Client: The target is a thioredoxin family protein from an unclassified Limnobacter. Its site combines exposed aromatic residues with an acidic patch.

Target sequence: MTANYMNPANPTIENPLTPKYDLYLLCANWCRVCREFEELFRSVTNQFPEIRLNWIDIEENPEWEDKVIIESFPTLHIESRGISSRVIFSGAIEPDAQQLRRLIDSFTQTG

Starting minibinder: QRESYYNAYLIIREFRRELAGYLSPEQMAEVRRETARTLREEFAREEDLTADEILNVMAAIAARIAQ

Backbone model:
């Protein structure tokens, strides 16, 4: 961790343009409620440039069933990006924009 | 309703686990594609499916693909 405050690949000081976190919504395309969930959550994550929201259809991407315990439809799974990727959250989530915003604030320190 | 969709997923997952010993990876990929397409159509017609209805769908798909 040497003193390089300006990283060309990740200009985080003034305008963070590169996502630092991946939020995965794990569900199936045949689940109508889950598609509505995605729309709500995307409206929130669009306000956070460091967040990438990923919709994962587990029918087309079955490898996710080995990585994440699917506890509900949808299941929310959050990882940090980078060499030392870490799981920040994994589990059930309510369809609540404020709850999602509070969760994002808790690990991005934007509050 | 969320619980109904998740319960359908659990039934489907267990059925696919039993199939994994009998089908090739290519056949399993086809089972997954046909399951997704068929259930999207079935749930569009009805809000809920019973366990028997789900198992009947899965059995029909497996029979077509495993022949």
């Amino acid at each position: 961790m040497t003193a390089n405050y300006m990283n060309p690949a990740n200009p985080t000081i003034e305008n963070p343009l590169t996502p630092k976190y991946d939020l995965y919504l794990l569900c199936a395309n045949w689940c109508r409620v889950c598609r509505e969930f995605e729309e709500l959550f995307r409206s929130v994550t669009n306000q956070f440039p460091e967040i990438r929201l990923n919709w994962i259809d587990i029918e087309e991407n079955p490898e996710w069933e080995d990585k994440v315990i699917i506890e509900s439809f949808p299941t929310l799974h959050i990882e940090s990006r980078g060499i030392s990727s870490r799981v920040i959250f994994s589990g059930a989530i309510e369809p609540d924009a404020q709850q999602l915003r509070r969760l994002i604030d808790s690990f991005t320190q934007t509050g | 309703q969320r619980e109904s969709y998740y319960n359908a997923y659990l039934i489907i997952r267990e059925f696919r686990r039993e199939l994994a010993g009998y089908l090739s990876p290519e056949q399993m990929a086809e089972v997954r594609r046909e399951t997704a397409r068929t259930l999207r159509e079935e749930f569009a017609r009805e809000e809920d499916l019973t366990a028997d209805e789900i198992l009947n769908v899965m059995a029909a798909i497996a029979a077509r693909i495993a022949q």

How do they meet?

Consultant: Every structure and outcome here is a computed prediction, untested by experiment. The binder's first two helices surround target Trp30. Helix 1 also reaches target Phe73 and the acidic Glu59 and Glu65.

Client: Would R16E help or hurt the interaction?

Consultant: Hurt, by prediction. Binder Arg16, in helix 1, forms salt bridges with target Glu59 and Glu65. Glutamate loses both and puts a negative charge beside Glu59, which probably repels it.

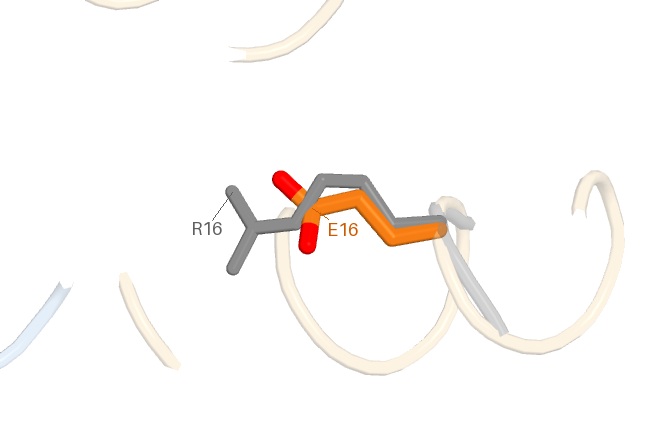
R16E, with the old binder overlaid on the new pose: old side chains are gray, new ones orange and target residues blue, though none is close enough to appear here. Dashes in these pictures mark polar contacts in a single prediction; the description keeps to bonds found in a majority of the models.

Client: Tell me whether Y9H affects binding.

Consultant: It seems to: predicted binding weakens greatly. Binder Tyr9, in helix 1, lies against target Trp30, Ile58, Glu65, Ile70 and Phe73, and hydrogen bonds to Glu65. The smaller histidine bonds to the Ile70 backbone but keeps only Ile70 and Phe73, apparently underfilling the pocket.

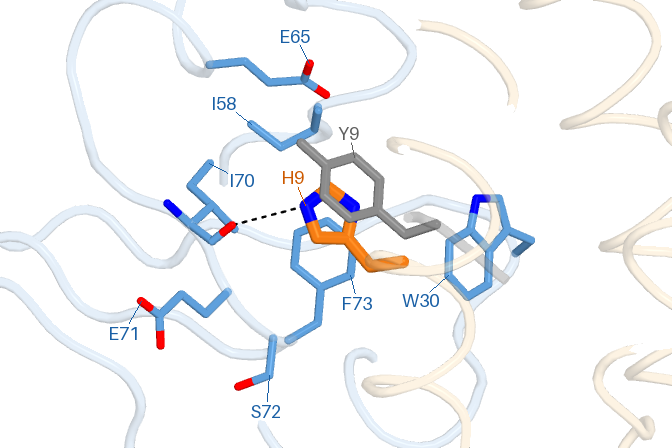
Y9H among target Trp30, Ile58, Glu65, Ile70 and Phe73.

Client: Give a verdict on R2K/A8E/Y9F/R13M: tighter, looser or the same?

Consultant: Much looser, as modelled. These helix 1 mutations alter side chains that meet target Glu94, Trp30 and Glu65. The mutant has no reliable placement, so contacts cannot identify the cause.

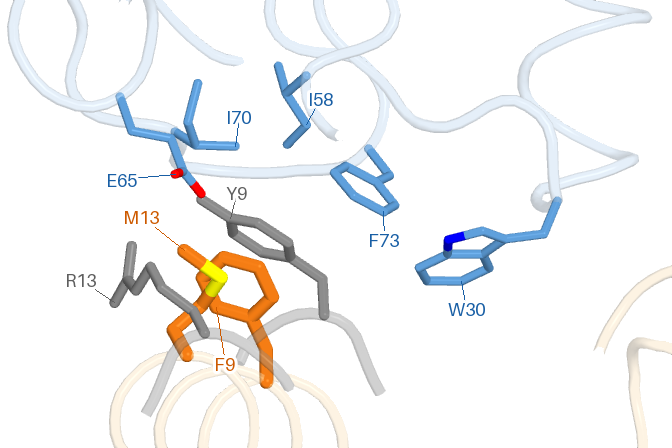
Y9F and R13M overlaid on the earlier design's pose, near target Trp30, Glu65 and Phe73.

Client: If we introduce Y5L/Y9R/R16F/R40K, should we expect improvement?

Consultant: No, expect a steep decline. The binder gives up two rings against target Trp30 and the charge of its own Arg16. Either loss could matter, but how this mutant docks is uncertain.

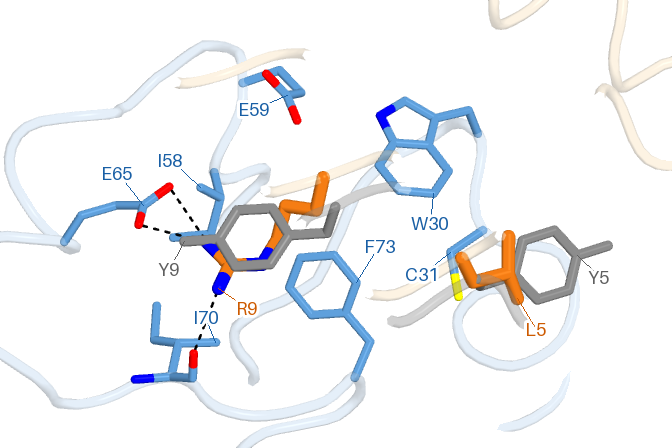
Y9R and Y5L with target Trp30, Cys31, Glu65 and Phe73.

Client: Would F43L/A44D help or hurt?

Consultant: Help, the prediction says, and this becomes the running best. In helix 2, binder Leu43 keeps phenylalanine's contact with target Trp30, while Asp44 adds a salt bridge to target Arg35 where alanine has no lasting partner. Binder Arg40 trades a bond to the target's Asn29 backbone for contact with Arg35. The new charge pair plausibly contributes, though neither mutation is tested alone.

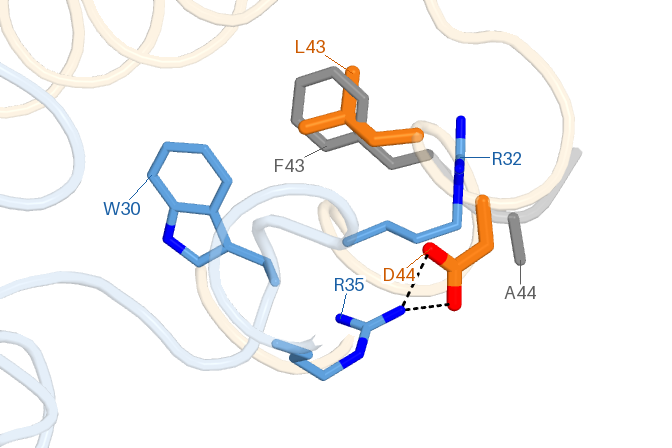
F43L/A44D beside target Trp30, Arg32 and Arg35.

Client: On that background, does Y5L/R16E affect binding?

Consultant: It seems to: modelled binding weakens sharply. In helix 1, binder Leu5 retains tyrosine's contacts with target Trp30, Cys31 and Val33, and adds Phe73. But binder Glu16 again faces target Glu59, and binder Arg2 loses its salt bridge to target Glu94. Repulsion is probably part of the cost.

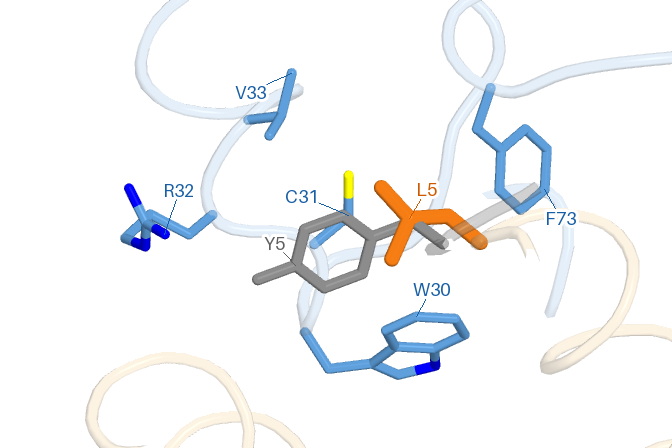
Y5L with target Trp30, Cys31, Val33 and Phe73.

Client: Your verdict on Y9R/R40M: tighter, looser or the same?

Consultant: Far looser in the prediction, with no trustworthy binding arrangement. Both original binder residues touch target Trp30. Arginine might seem a good partner for target Glu65, but it probably replaces a ring poorly in this largely hydrophobic pocket. The share due to R40M is unknown.

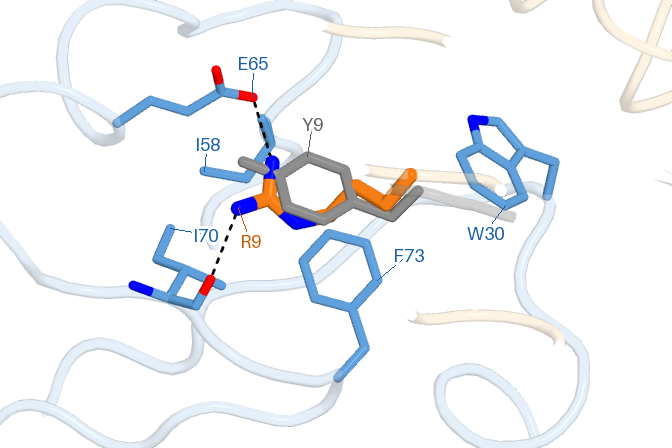
Y9R among target Trp30, Ile58, Glu65, Ile70 and Phe73.

Client: Should we expect Y9A/A36S to improve the binder?

Consultant: No, expect a large decline. Of tyrosine's target partners, binder Ala9 keeps only Phe73. In helix 2, Ser36 only grazes target Glu59, where alanine rests against it. The emptied pocket looks the likelier cause.

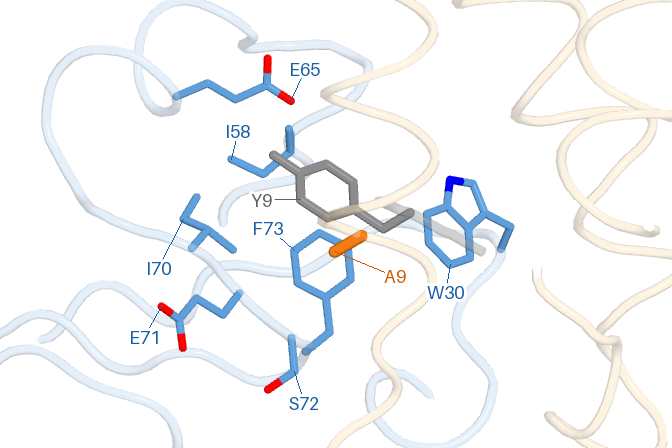
Y9A with target Trp30, Ile58, Glu65, Ile70 and Phe73.

Client: Would Y9F alone help or hurt?

Consultant: Hurt, as computed, though less than histidine does. Binder Phe9 still meets target Trp30, Ile58 and Phe73, but loses Ile70 and the hydrogen bond to Glu65. Only the hydroxyl is removed, which suggests that it contributes alongside the ring.

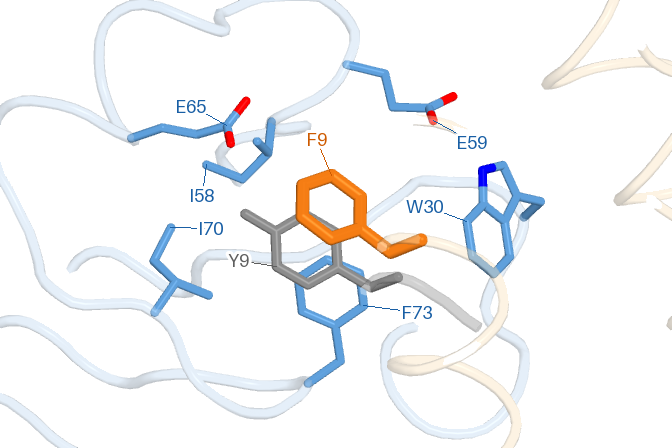
Y9F among target Trp30, Ile58, Glu65 and Phe73.

Client: Tell me whether R2W/Y5H/A8K/A36P affects binding.

Consultant: Apparently so: predicted binding falls a long way. Binder Arg2 pairs with target Glu94 and bonds to the backbones of Phe73 and Ile93, whereas tryptophan merely brushes the surface. Binder His5 and Lys8 still reach target Trp30, but Pro36 hardly meets the target and may distort helix 2. The blame cannot be divided.

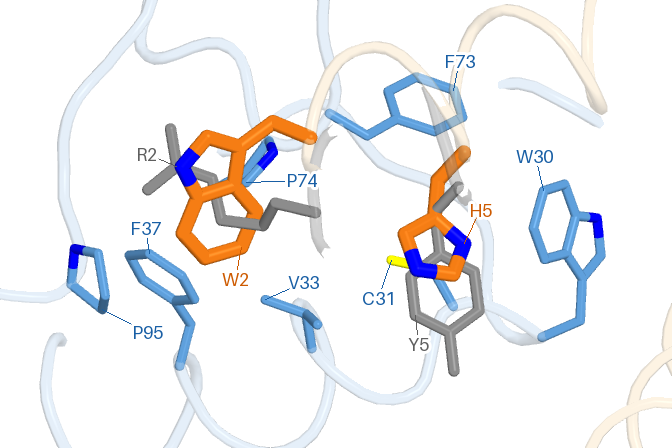
R2W and Y5H near target Trp30, Val33, Phe37 and Phe73.

Client: Is L39K tighter, looser or the same?

Consultant: Much looser, by prediction. Binder Leu39, in helix 2, sits against target Trp30, and the lysine mutant cannot be placed with confidence. A likely reason is the cost of burying a charge in the hydrophobic wall around that ring.

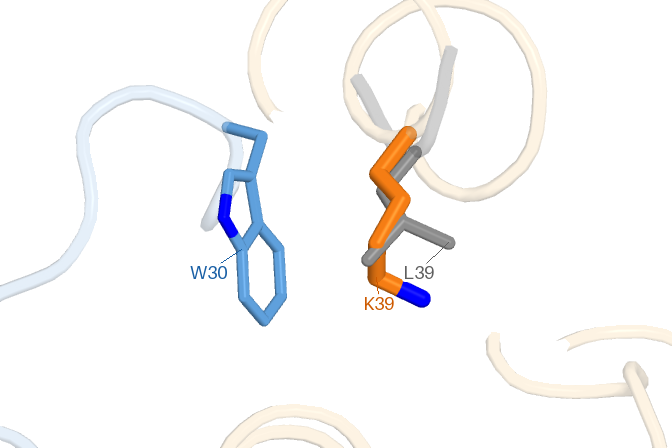
L39K beside target Trp30.

Client: If we introduce A36S alone, should we expect improvement?

Consultant: Yes, improvement is expected, and it joins the running best. Binder Ala36 leans on target Glu59, while serine only skims Trp30, Asp57 and Glu59. A small polar group may suit this acidic edge, but the contacts don't explain the gain. It does point to Y9A as the trouble in the earlier pair.

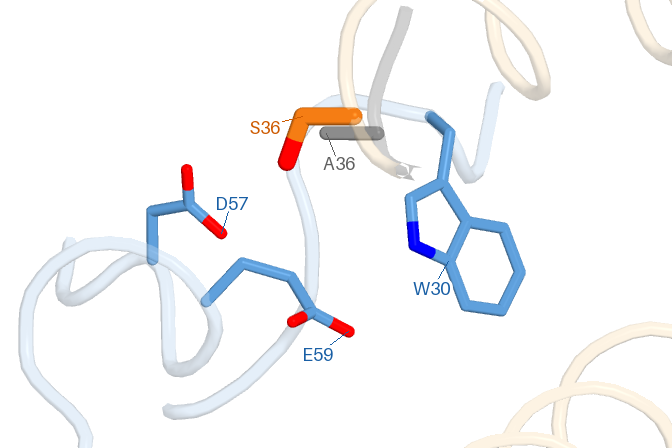
A36S near target Trp30, Asp57 and Glu59.

Client: Would R16Y/E47G/V57I/M58L help or hurt?

Consultant: Help, as modelled, so all four enter the running best. Binder Tyr16 replaces arginine's salt bridges with a hydrogen bond to target Glu59, and binder Arg13 takes over pairing with Glu59 and Glu65. In a binder loop, Gly47 gives up a salt bridge to target Arg32. Positions 57 and 58, in helix 3, make no lasting contact before or after. Keeping the acidic patch paired may matter, but no single mutation can take the credit.

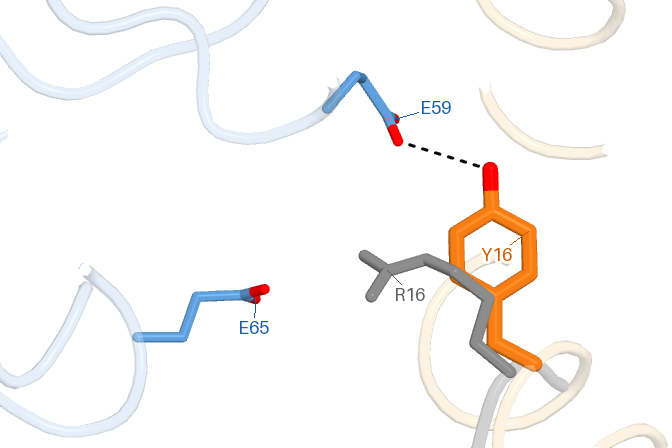
R16Y with target Glu59 and Glu65.

Client: Does R2M/A8S/I12W/S36K affect binding?

Consultant: It seems to: computed binding is far weaker. Binder Lys36 gains salt bridges to target Asp57, Glu59 and Glu60, and binder Trp12 reaches Glu59 as well as Trp30. However, binder Met2 cannot pair with target Glu94, binder Ser8 scarcely meets Trp30, and binder Arg13 loses its bridge to Glu59. The added contacts apparently fail to offset the losses.

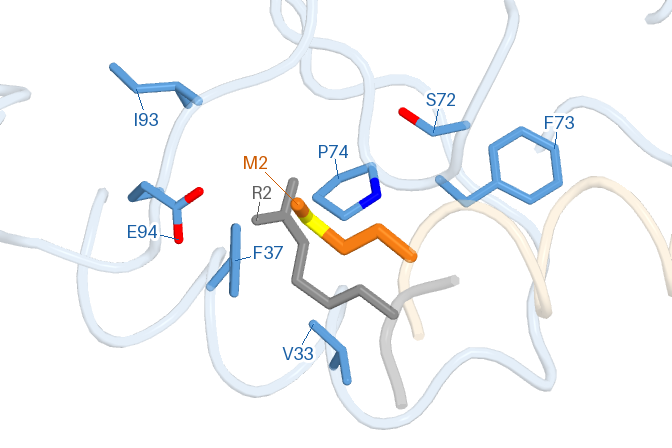
R2M among target Val33, Phe37, Phe73, Pro74 and Glu94.

Client: Give a verdict on Y5G/Y6H/E46L/I61V: tighter, looser or the same?

Consultant: Far looser, the prediction says. Binder Gly5 loses nearly all of tyrosine's packing. Binder Tyr6 spans target Ile70 through Phe73 and bonds to the Ile70 backbone, while histidine keeps only Ser72. Binder positions 46 and 61 have no stable target partners, so the lost tyrosines are the main suspects.

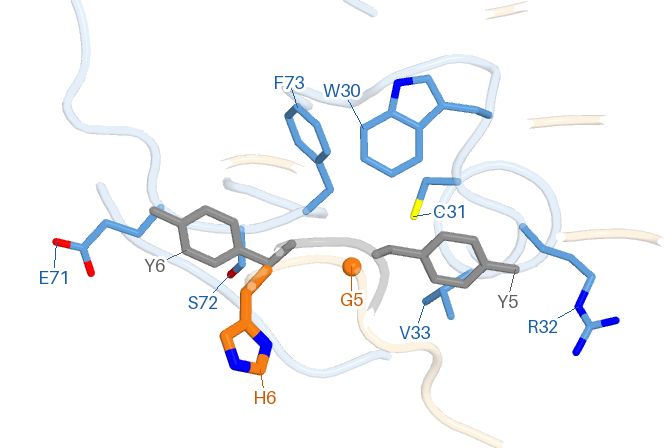
Y6H and Y5G near target Trp30, Val33, Ser72 and Phe73.

Client: Should we expect improvement from A8P/E34Q?

Consultant: No, expect a decline. Binder Pro8 touches target Trp30 as alanine does, but the binder shifts and its Arg2 loses its bonds to the target backbone. Binder position 34, in helix 2, stays out of contact. Proline may disturb helix 1, though it is not tested alone.

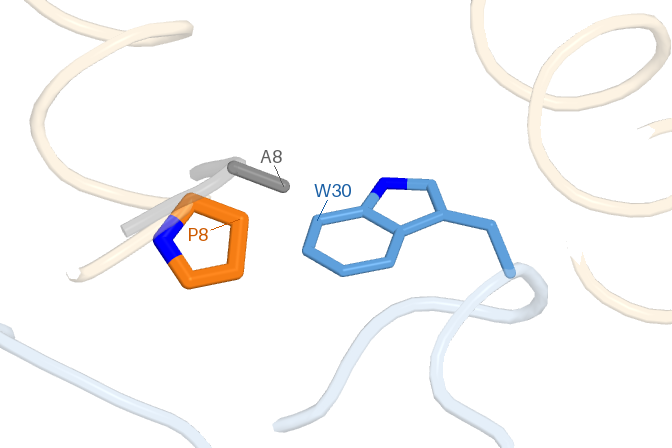
A8P beside target Trp30.

Client: Would R37A help or hurt?

Consultant: Neither, really, as predicted. Neither side chain at this helix 2 position holds on to the target. Binder Arg2 loses contact with target Val33 at no evident cost, and the running best is unchanged.

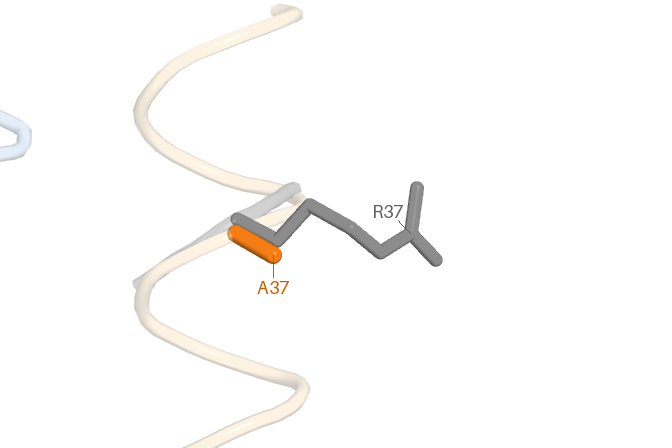
R37A, with no target residue near enough to draw.

Client: Which design is best overall?

Consultant: The one carrying R16Y/A36S/F43L/A44D/E47G/V57I/M58L. It is predicted to bind far better than the start, with a confidently modelled interface.

Final sequence: QRESYYNAYLIIREFYRELAGYLSPEQMAEVRRETSRTLREELDREGDLTADEILNILAAIAARIAQ

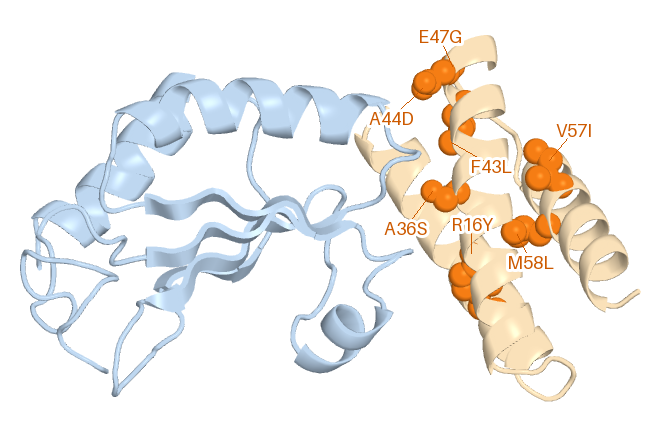
The final complex, with the target pale blue, the binder pale orange and side chains that differ from the start as orange spheres.

Client: What does this target want from a binder?

Consultant: The predictions favor enclosing target Trp30 in mostly hydrophobic side chains: binder Tyr5, Ala8, Tyr9, Ile12, Leu39 and Leu43, joined by Arg40. Tyr9 has the clearest support, for both its ring and its hydroxyl. Binder Tyr6 and Arg2 add bonds to the target backbone, though their importance is inferred from combined mutations.

Around that core, they favor complementary polar groups on the binder: Arg13 and Tyr16 toward the acidic patch, a small serine at 36, and Asp44 opposite target Arg35. They argue against a negative charge at binder position 16, lysine at 39, replacing the interface tyrosines and, less certainly, proline in the contacting helices.